Scientist: The target is chloramphenicol O-acetyltransferase type A from Marivirga, with this sequence: MKKVNLKQHPRTDHFNFFRAFDEPFYGVNINLECTEAYNYCKQKDISFYHYYLHKILIAVNAIPEMRYRIVEDEIFDVEVVHASATVLRDDKTFGYSRMIFDENFFVFSQSLRAEIDRIKSESGLDVMKGMVDVIHFTAIPWIKFTAISHARHLGVDDSMPKISTGKIYKESSEIFMPFSVHVNHSLVDGYHLGQFIEKLESLIK

The starting design, a 70-residue minibinder, is: SREETLAEFKEELREAVANGDEEAAGKALYYISQVLGDEALYNRFLDRQVNPDDEDGITLQDLVDAVAAQ

In silico complex, binder last:
């Protein structure tokens, strides 16, 4: 990962201002139109979950500010962002996965299956301590949420974006997926979040 | 154990369907698909969500029956 020079960065004052907040995270809740993506996955017999998570990661990796992380009071570009999602184990506990991003969907999808299988067969808490090159991802595909909040550590420099998806539904002839993204305002402004959403919309429609 | 976890979610599914609780049924089906690693069951769950009025489509009882056969 590459250090971002705060002394010469135009957002240095914004960084210092927002990270002093007790809760520097903010976000949006939207309904993503995903008609073409869903129908493509159904036609090709591809996992919709693997597909849209891949598109989320493409969009995250396309926006520099979505790759920024706070590590020991410094800002780093992690260069490549992966996903950490919860996986239910055979003993009804959950583990944290490391779903390695690859621009090639097929490679990504295969590695994702392997990682899920690995987590399911293990026990105990697989500590993801110090893993900053991820988004935190959760699917709750039985809830058609309009808004969601995420558990966060207050008083620490939590900087990983928090993304959730909900229950897909059809309205008229279009399919929508509830989508939530929360980011640390010290790293990401509304402008950057808008760029991320526009990119994602172009990939998943 | 996997067997105990699966049995618990299967019971939750039957109770949810009996009570007409679509959200609870969906939750149980999702977790059953995860425990089993059954992408096809997950895809049927999704297809039902986007085609709720399809008379030739998958019913909740069809999904309960499919789960019971496993």
């Amino acid at each position: 990962m590459k250090k971002v020079n705060l002394k010469q960065h135009p957002r240095t004052d914004h960084f210092n201002f927002f990270r002093a907040f007790d809760e520097p995270f903010y976000g949006v809740n939207i309904n993503l139109e995903c008609t073409e993506a869903y129908n493509y996955c159904k036609q090709k017999d591809i996992s919709f979950y693997h597909y849209y998570l891949h598109k989320i990661l493409i969009a995250v990796n396309a926006i520099p500010e979505m790759r920024y992380r706070i590590v020991e009071d410094e800002i780093f570009d992690v260069e490549v962002v992966h996903a950490s999602a919860t996986v239910l184990r055979d003993d009804k506990t959950f583990g944290y996965s490391r779903m390695i991003f690859d621009e090639n969907f097929f490679v990504f999808s295969q590695s994702l299956r392997a990682e899920i299988d690995r987590i399911k067969s293990e026990s105990g808490l697989d500590v993801m301590k110090g893993m900053v090159d991820v988004i935190h991802f959760t699917a709750i595909p039985w809830i058609k949420f309009t808004a969601i909040s995420h558990a966060r550590h207050l008083g620490v420099d939590d900087s990983m974006p928090k993304i959730s998806t909900g229950k897909i539904y059809k309205e008229s002839s279009e399919i929508f997926m509830p989508f939530s993204v929360h980011v640390n305002h010290s790293l990401v402004d509304g402008y950057h979040l808008g760029q991320f959403i526009e990119k994602l919309e172009s990939l998943i429609k | 154990s996997r067997e105990e976890t699966l049995a618990e979610f299967k019971e939750e599914l039957r109770e949810a369907v009996a009570n007409g609780d679509e959200e609870a049924a969906g939750k149980a089906l999702y977790y059953i698909s995860q425990v089993l690693g059954d992408e096809a069951l997950y895809n049927r769950f999704l297809d039902r969500q986007v085609n709720p009025d399809d008379e030739d489509g998958i019913t909740l009882q069809d999904l309960v029956d499919a789960v019971a056969a496993q």

Every structure and outcome here is a computed prediction, and none is measured.

In terms of binding, is the G26->A, E39->Y variant an improvement or a regression over the starting design?

Colleague: A large predicted regression. In binder helix 2, A26 rests against target W142, which glycine only grazes. In helix 3, E39 gives up its salt bridge with target R113, and the tyrosine lies against target S47, Y49 and H50 instead. Binder Y30 and Q34 gain contacts, while R2 and F45 each lose one. The new packing may not repay the lost charge pair, though the two changes cannot be separated.

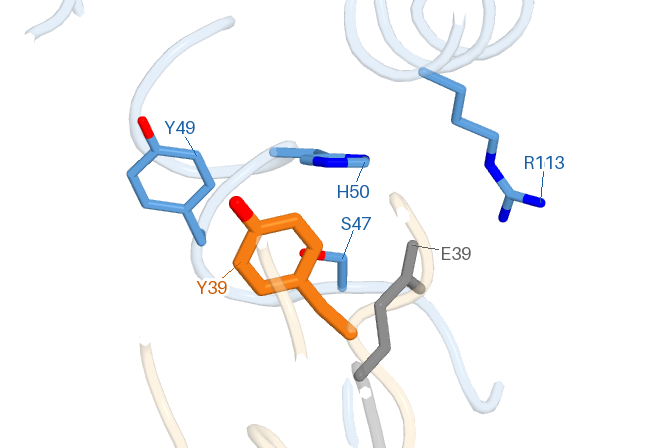
E39->Y near target S47, Y49, H50 and R113, with the old side chain gray, the new one orange and target residues blue. Each close-up shows one of several predicted models, with close polar atoms joined by dashes; the discussion ignores those that don't recur across predictions.

Scientist: What would you expect Y31->L with E39->Q to do to the strength of binding, if anything?

Colleague: Probably weaken it. In binder helix 2, leucine keeps the tyrosine's contact with target L88 but no longer reaches W142. Binder Q39, being neutral, forms no salt bridge with target R113 and touches target S47. Both replacements of E39 remove its charge and fare worse, which suggests that an acid suits this spot.

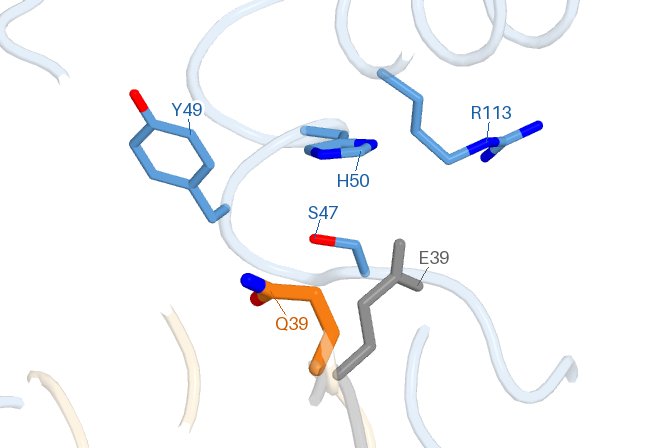
E39->Q with target S47, Y49, H50 and R113.

Scientist: Would E23->Y with D47->S help or hurt the interaction?

Colleague: Hurt it badly, according to the prediction, which finds no reliable placement for the binder. In the parent sequence, still the starting design, E23 in helix 2 touches target W142. D47 in helix 3 hydrogen-bonds to target Y38 and pairs with target K42. Serine is shorter and uncharged, so it plausibly cannot do both jobs.

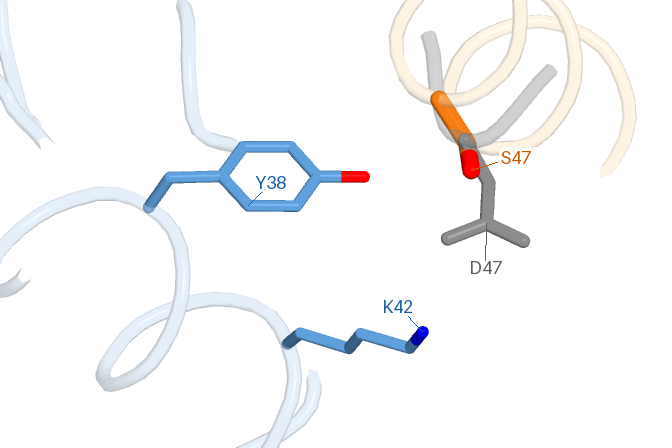
D47->S laid onto the parent's pose, beside target Y38 and K42.

Scientist: Is it correct to say that Q34->T with D47->S outperforms the parent sequence?

Colleague: No, it is predicted to underperform by far, again without a dependable pose. Binder Q34, in helix 2, originally makes a backbone hydrogen bond to target K120, and a branched threonine could disturb the helix there. D47->S is common to this round and the previous one, which casts suspicion on it without isolating it.

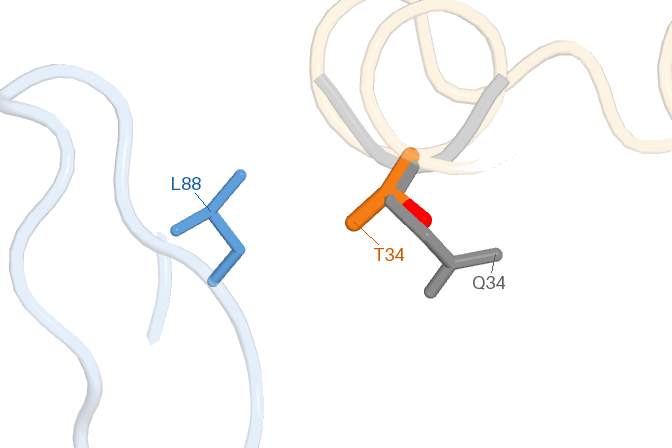
Q34->T laid onto the parent's pose, beside target L88.

Scientist: Suppose I say that Y30->H with V35->K would impair recognition of the target. True?

Colleague: True, predicted recognition is severely impaired, and the binder's position becomes uncertain. Both changes lie in helix 2, where Y30 covers target P141 and W142 and the V35 backbone bonds to target K120. Histidine offers those rings less surface, and lysine brings a positive charge near K120. Either could be responsible.

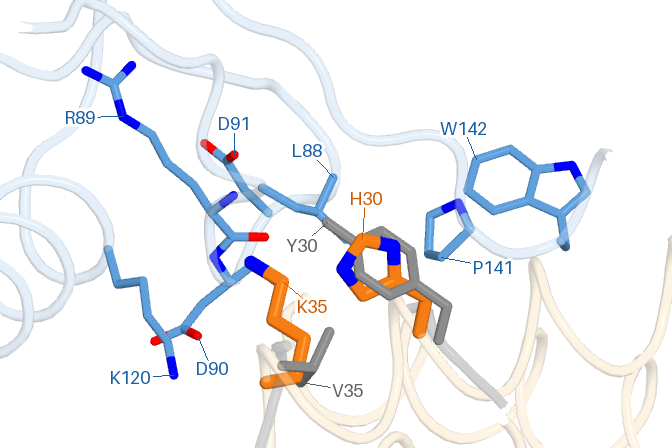
Y30->H and V35->K laid onto the parent's pose, with target L88, D90, K120, P141 and W142.

Scientist: Is L36->F with L46->G an improvement or a regression?

Colleague: A predicted regression. Binder position 36, in helix 2, only brushes target K120 with either side chain. In helix 3, L46 nestles against target F48 and I168, whereas glycine leaves that hydrophobic patch bare and makes a backbone hydrogen bond to target Y38. Binder Q49 gains contacts, and E12 loses its salt bridge with target K92. The missing leucine is a likely cost, especially as glycine also tends to loosen helices.

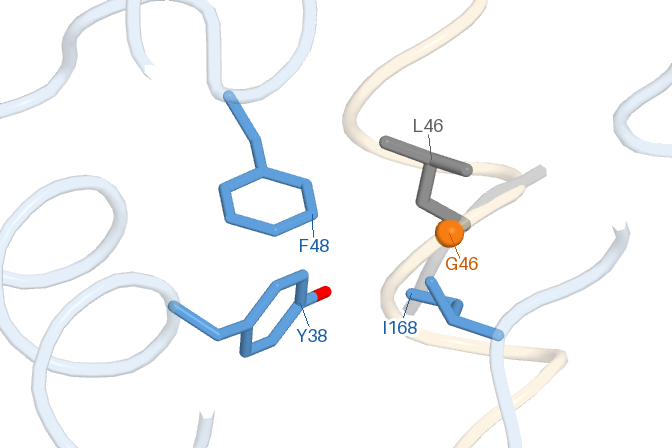
L46->G with target Y38, F48 and I168.

Scientist: What should E8->D with L46->R do to binding strength?

Colleague: Probably weaken it greatly, as no convincing complex is predicted. Binder E8, in helix 1, forms a salt bridge with target K92, and aspartate keeps the charge with less reach. Arginine at binder position 46 puts a long, charged side chain where leucine meets target F48 and I168, which looks like the harsher mismatch.

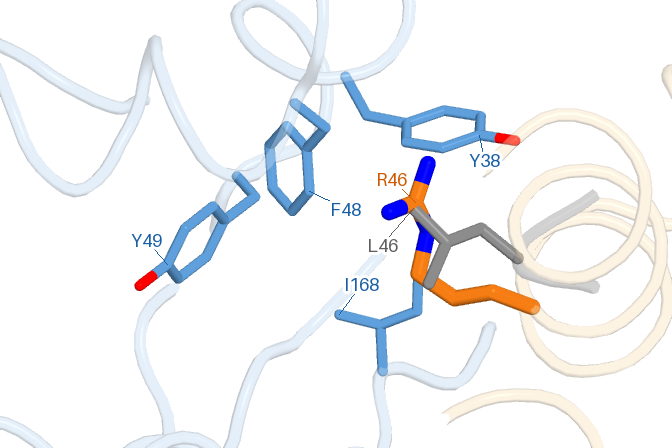
L46->R laid onto the parent's pose, with target Y38, F48, Y49 and I168.

Scientist: Would E8->Q with L36->I help or hurt?

Colleague: Hurt, in the prediction. Binder Q8 still touches target K92 and hydrogen-bonds to it, but the salt bridge is gone. Binder I36 loses the leucine's faint contact with target K120. A neutral amide may be a poorer partner for lysine than an acid is, although the isoleucine could contribute too.

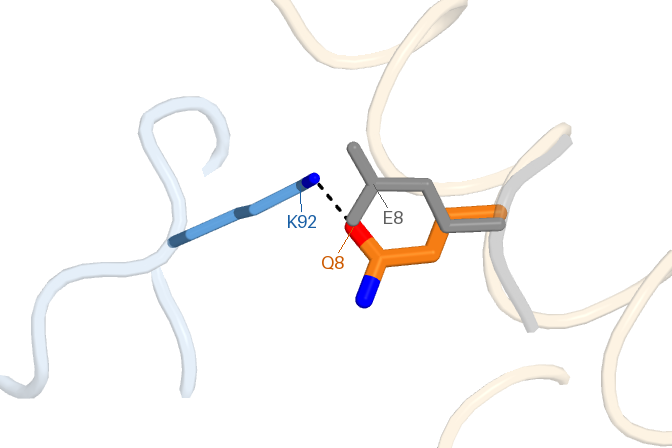
E8->Q with target K92.

Scientist: Does R2->K with D47->G outperform the parent sequence?

Colleague: No, it is predicted to do far worse, with no trustworthy pose. Binder R2, in helix 1, normally lies against target D90, their backbones hydrogen-bonded, and lysine is a mild substitute. Glycine removes the side chain that engages target Y38 and K42. Three variants lacking D47 now lose a defined pose, each with a different companion change, so that aspartate probably matters.

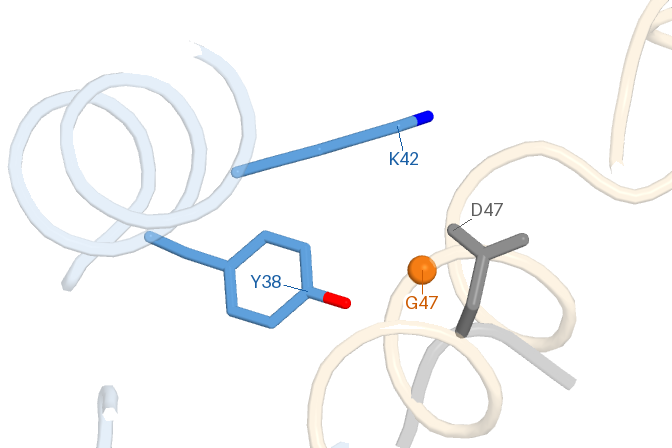
D47->G with target Y38 and K42.

Scientist: K27->Q with Q49->F would impair recognition. True?

Colleague: True, and the predicted loss is large. Yet Q27 in binder helix 2 still touches target W142, and F49 in helix 3 still touches target K167, just as the old residues do. Elsewhere, binder R2 loses its backbone bond with target D90 and V50 leaves target Y169, while binder E8 and N43 gain contacts. These shifts do not readily explain so large a drop.

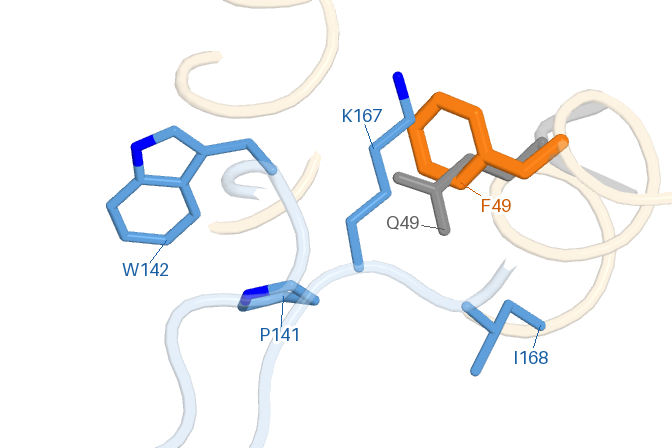
Q49->F with target P141, W142, K167 and I168.

Scientist: Is E23->Q with V50->S an improvement or a regression?

Colleague: A large predicted regression, leaving the binder without a settled position. In the parent sequence, V50 in helix 3 fits among target Y38, I168, Y169 and I175. A small, polar serine seems poorly suited to that hydrophobic cluster. The change at binder E23, beside target W142, looks gentler, but its share is unknown.

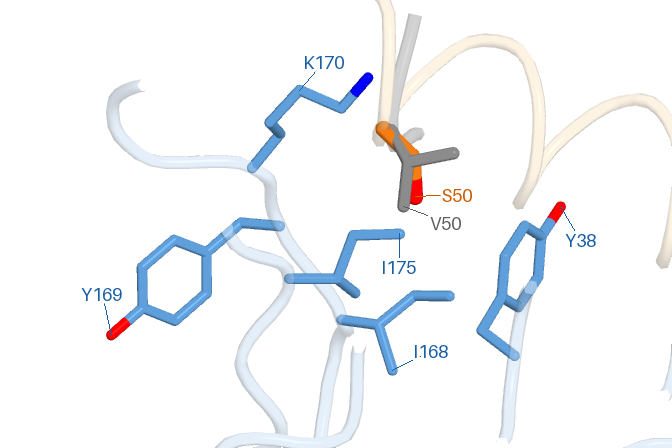
V50->S laid onto the parent's pose, with target Y38, I168, Y169, K170 and I175.

Scientist: What would you expect from I58->V with D62->S?

Colleague: Stronger predicted binding, and this variant becomes the parent sequence. Binder position 58 is in a loop and 62 is in helix 4, and neither has a lasting contact with the target before or after. The contacts therefore do not explain the gain, though an effect on the binder's own fold is conceivable.

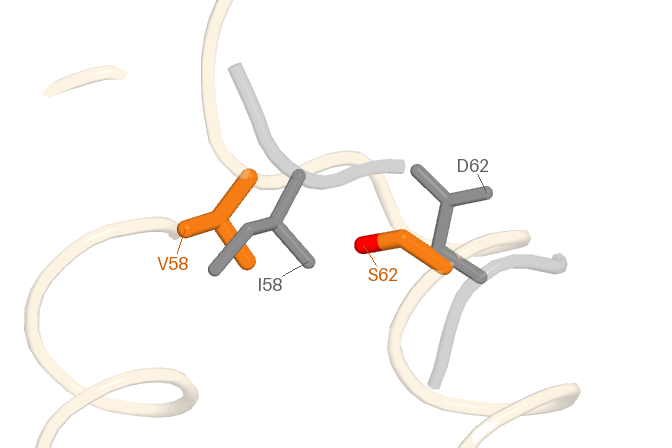
I58->V and D62->S, with no target residue near enough to draw.

Scientist: Would F45->L with R48->Y help or hurt this new parent?

Colleague: Help, by the prediction, and both are carried forward. In binder helix 3, L45 gives up the phenylalanine's contact with target P141, and position 48 has no consistent partner either way. Binder Y42 now reaches that proline, and N43 hydrogen-bonds to the backbone of target I46. Against that, binder E12 loses its salt bridge, and L46 and D47 each lose a contact with target Y38. The helix may settle differently, but neither change alone can be credited.

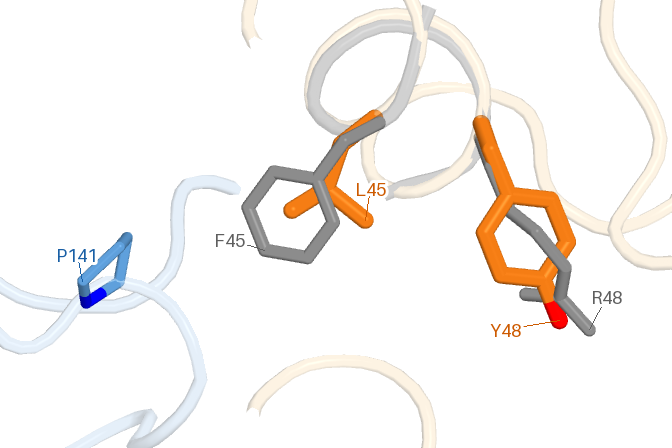
F45->L and R48->Y with target P141.

Scientist: Is it correct that G37->D with L46->H outperforms the parent sequence?

Colleague: Correct, it is predicted to bind better and becomes the new parent. Binder H46 keeps the leucine's contacts with target F48 and I168, so a flat, partly polar ring apparently fits there. D37, in a binder loop where glycine makes no steady contact, comes near the like charge of target D117, which would ordinarily be unfavorable. Binder Q34 gains contact with target L88, while V35 loses its bond to target K120. The contacts give no clear cause for the gain.

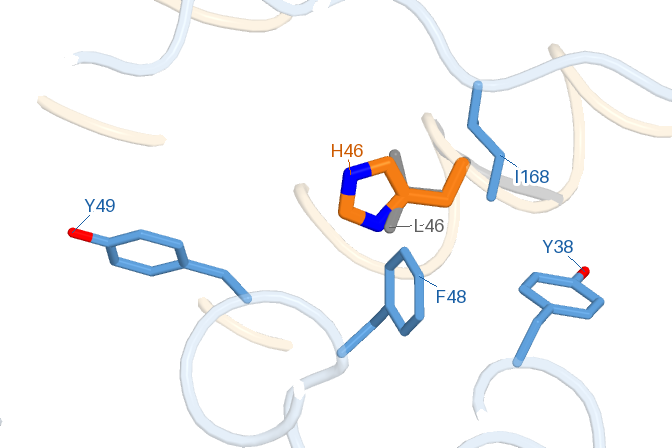
L46->H with target Y38, F48, Y49 and I168.

Scientist: E23->D with Y30->F would impair recognition. True?

Colleague: Not true; predicted recognition stays about the same, and the parent sequence is kept. Binder F30 covers target P141 and W142 as tyrosine does, suggesting that the ring matters more than its hydroxyl. Binder D23 trades contact with target W142 for a salt bridge with target K167, with no evident net benefit for the pair.

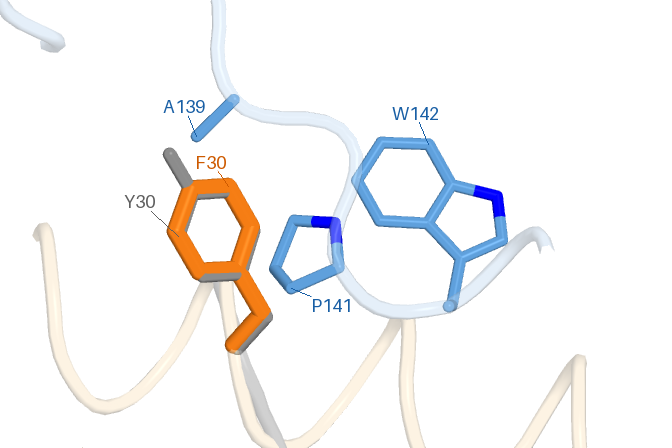
Y30->F with target A139, P141 and W142.

Scientist: Is H46->L with N51->D an improvement or a regression?

Colleague: A predicted regression. The restored leucine meets target F48 and I168, as histidine does. In the binder loop after helix 3, D51 turns a glancing contact with target K170 into a salt bridge, and D47 regains a backbone bond to target Y38. The contacts look favorable and do not account for the result, so an added salt bridge is no guarantee of progress.

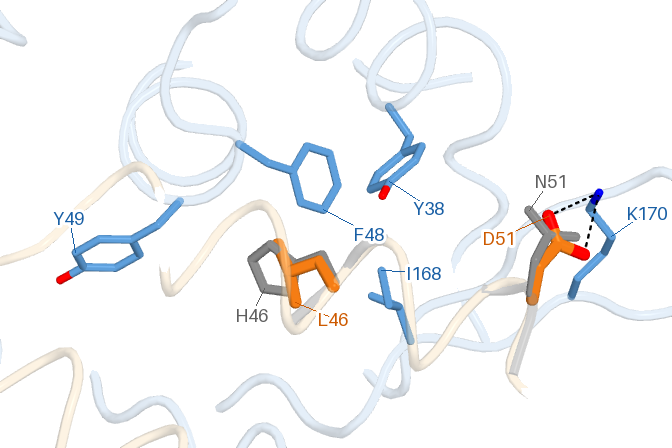
H46->L and N51->D with target Y38, F48, Y49, I168 and K170.

Scientist: What would K27->P with V35->L do to binding strength?

Colleague: Weaken it greatly, the prediction says. Binder L35 leans on target L88 and makes a backbone bond to target K120, both of which valine only skims. P27 still touches target W142, but proline lacks the backbone amide hydrogen that a helix relies on. Distortion of helix 2 could explain why binder E23 loses target W142 and Q34 loses target L88. Binder Q49 also parts from target I168.

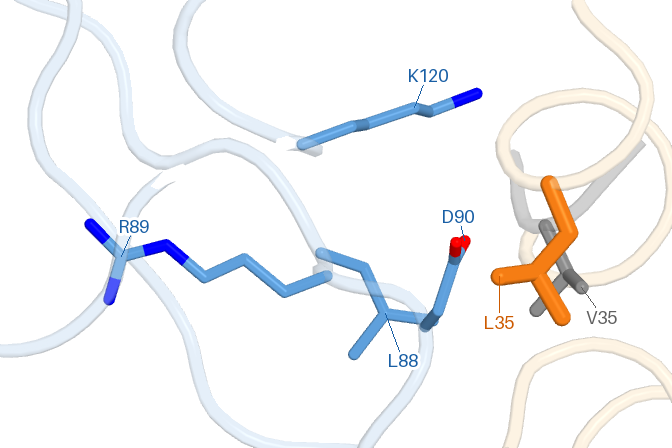
V35->L with target L88, R89, D90 and K120.

Scientist: Would Y31->M with H46->L help or hurt?

Colleague: Hurt predicted binding. Binder M31 keeps target W142 but loses L88, the reverse of the earlier leucine, so of the three only tyrosine spans both. Binder L46 retains target F48 and I168. Both returns to leucine fare worse, which hints that histidine is preferred, though each comes with another change.

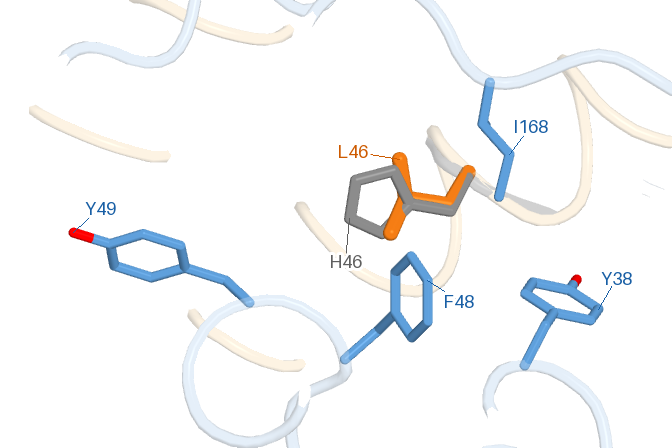
H46->L with target Y38, F48, Y49 and I168.

Scientist: Which design is the best overall?

Colleague: The one carrying G37->D, F45->L, L46->H, R48->Y, I58->V and D62->S. It is predicted to bind far better than the start, with a confidently modelled interface. Its sequence is: SREETLAEFKEELREAVANGDEEAAGKALYYISQVLDDEALYNRLHDYQVNPDDEDGVTLQSLVDAVAAQ

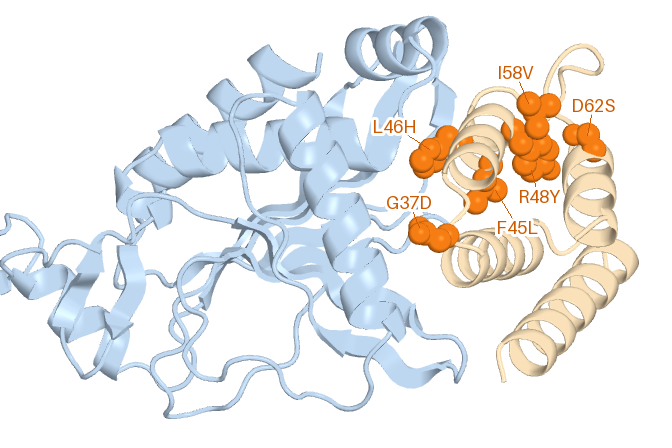
The final complex, with the target pale blue, the binder pale orange and side chains that differ from the start as orange spheres.

Scientist: So what does this target want from a binder?

Colleague: The changes all come in pairs, so single preferences are inferences. On binder helix 3, the predictions favor an acid at 39 for target R113, an aromatic Y42 against target Y49 and P141, and D47 hydrogen-bonded to target Y38. They favor histidine at 46 over target F48 and I168, glutamine at 49 bonded to the backbone of target P141, and a hydrophobic V50 among target Y38, I168 and I175.

On binder helix 2, they favor tyrosine or phenylalanine at 30 over target P141 and W142, and tyrosine at 31 bridging target L88 and W142, with binder E23 and K27 also lining that tryptophan. On helix 1, R2 and T5 meet target D90, while an acidic E8 and an aromatic F9 hold target K92.

The predictions disfavor variants that remove the binder's acids at 8, 39 or 47, put glycine or arginine at 46, place serine at 50, or introduce proline into helix 2. They favor keeping the main packing and polar contacts while varying positions at the edge of the interface or away from it, where most of the retained changes lie.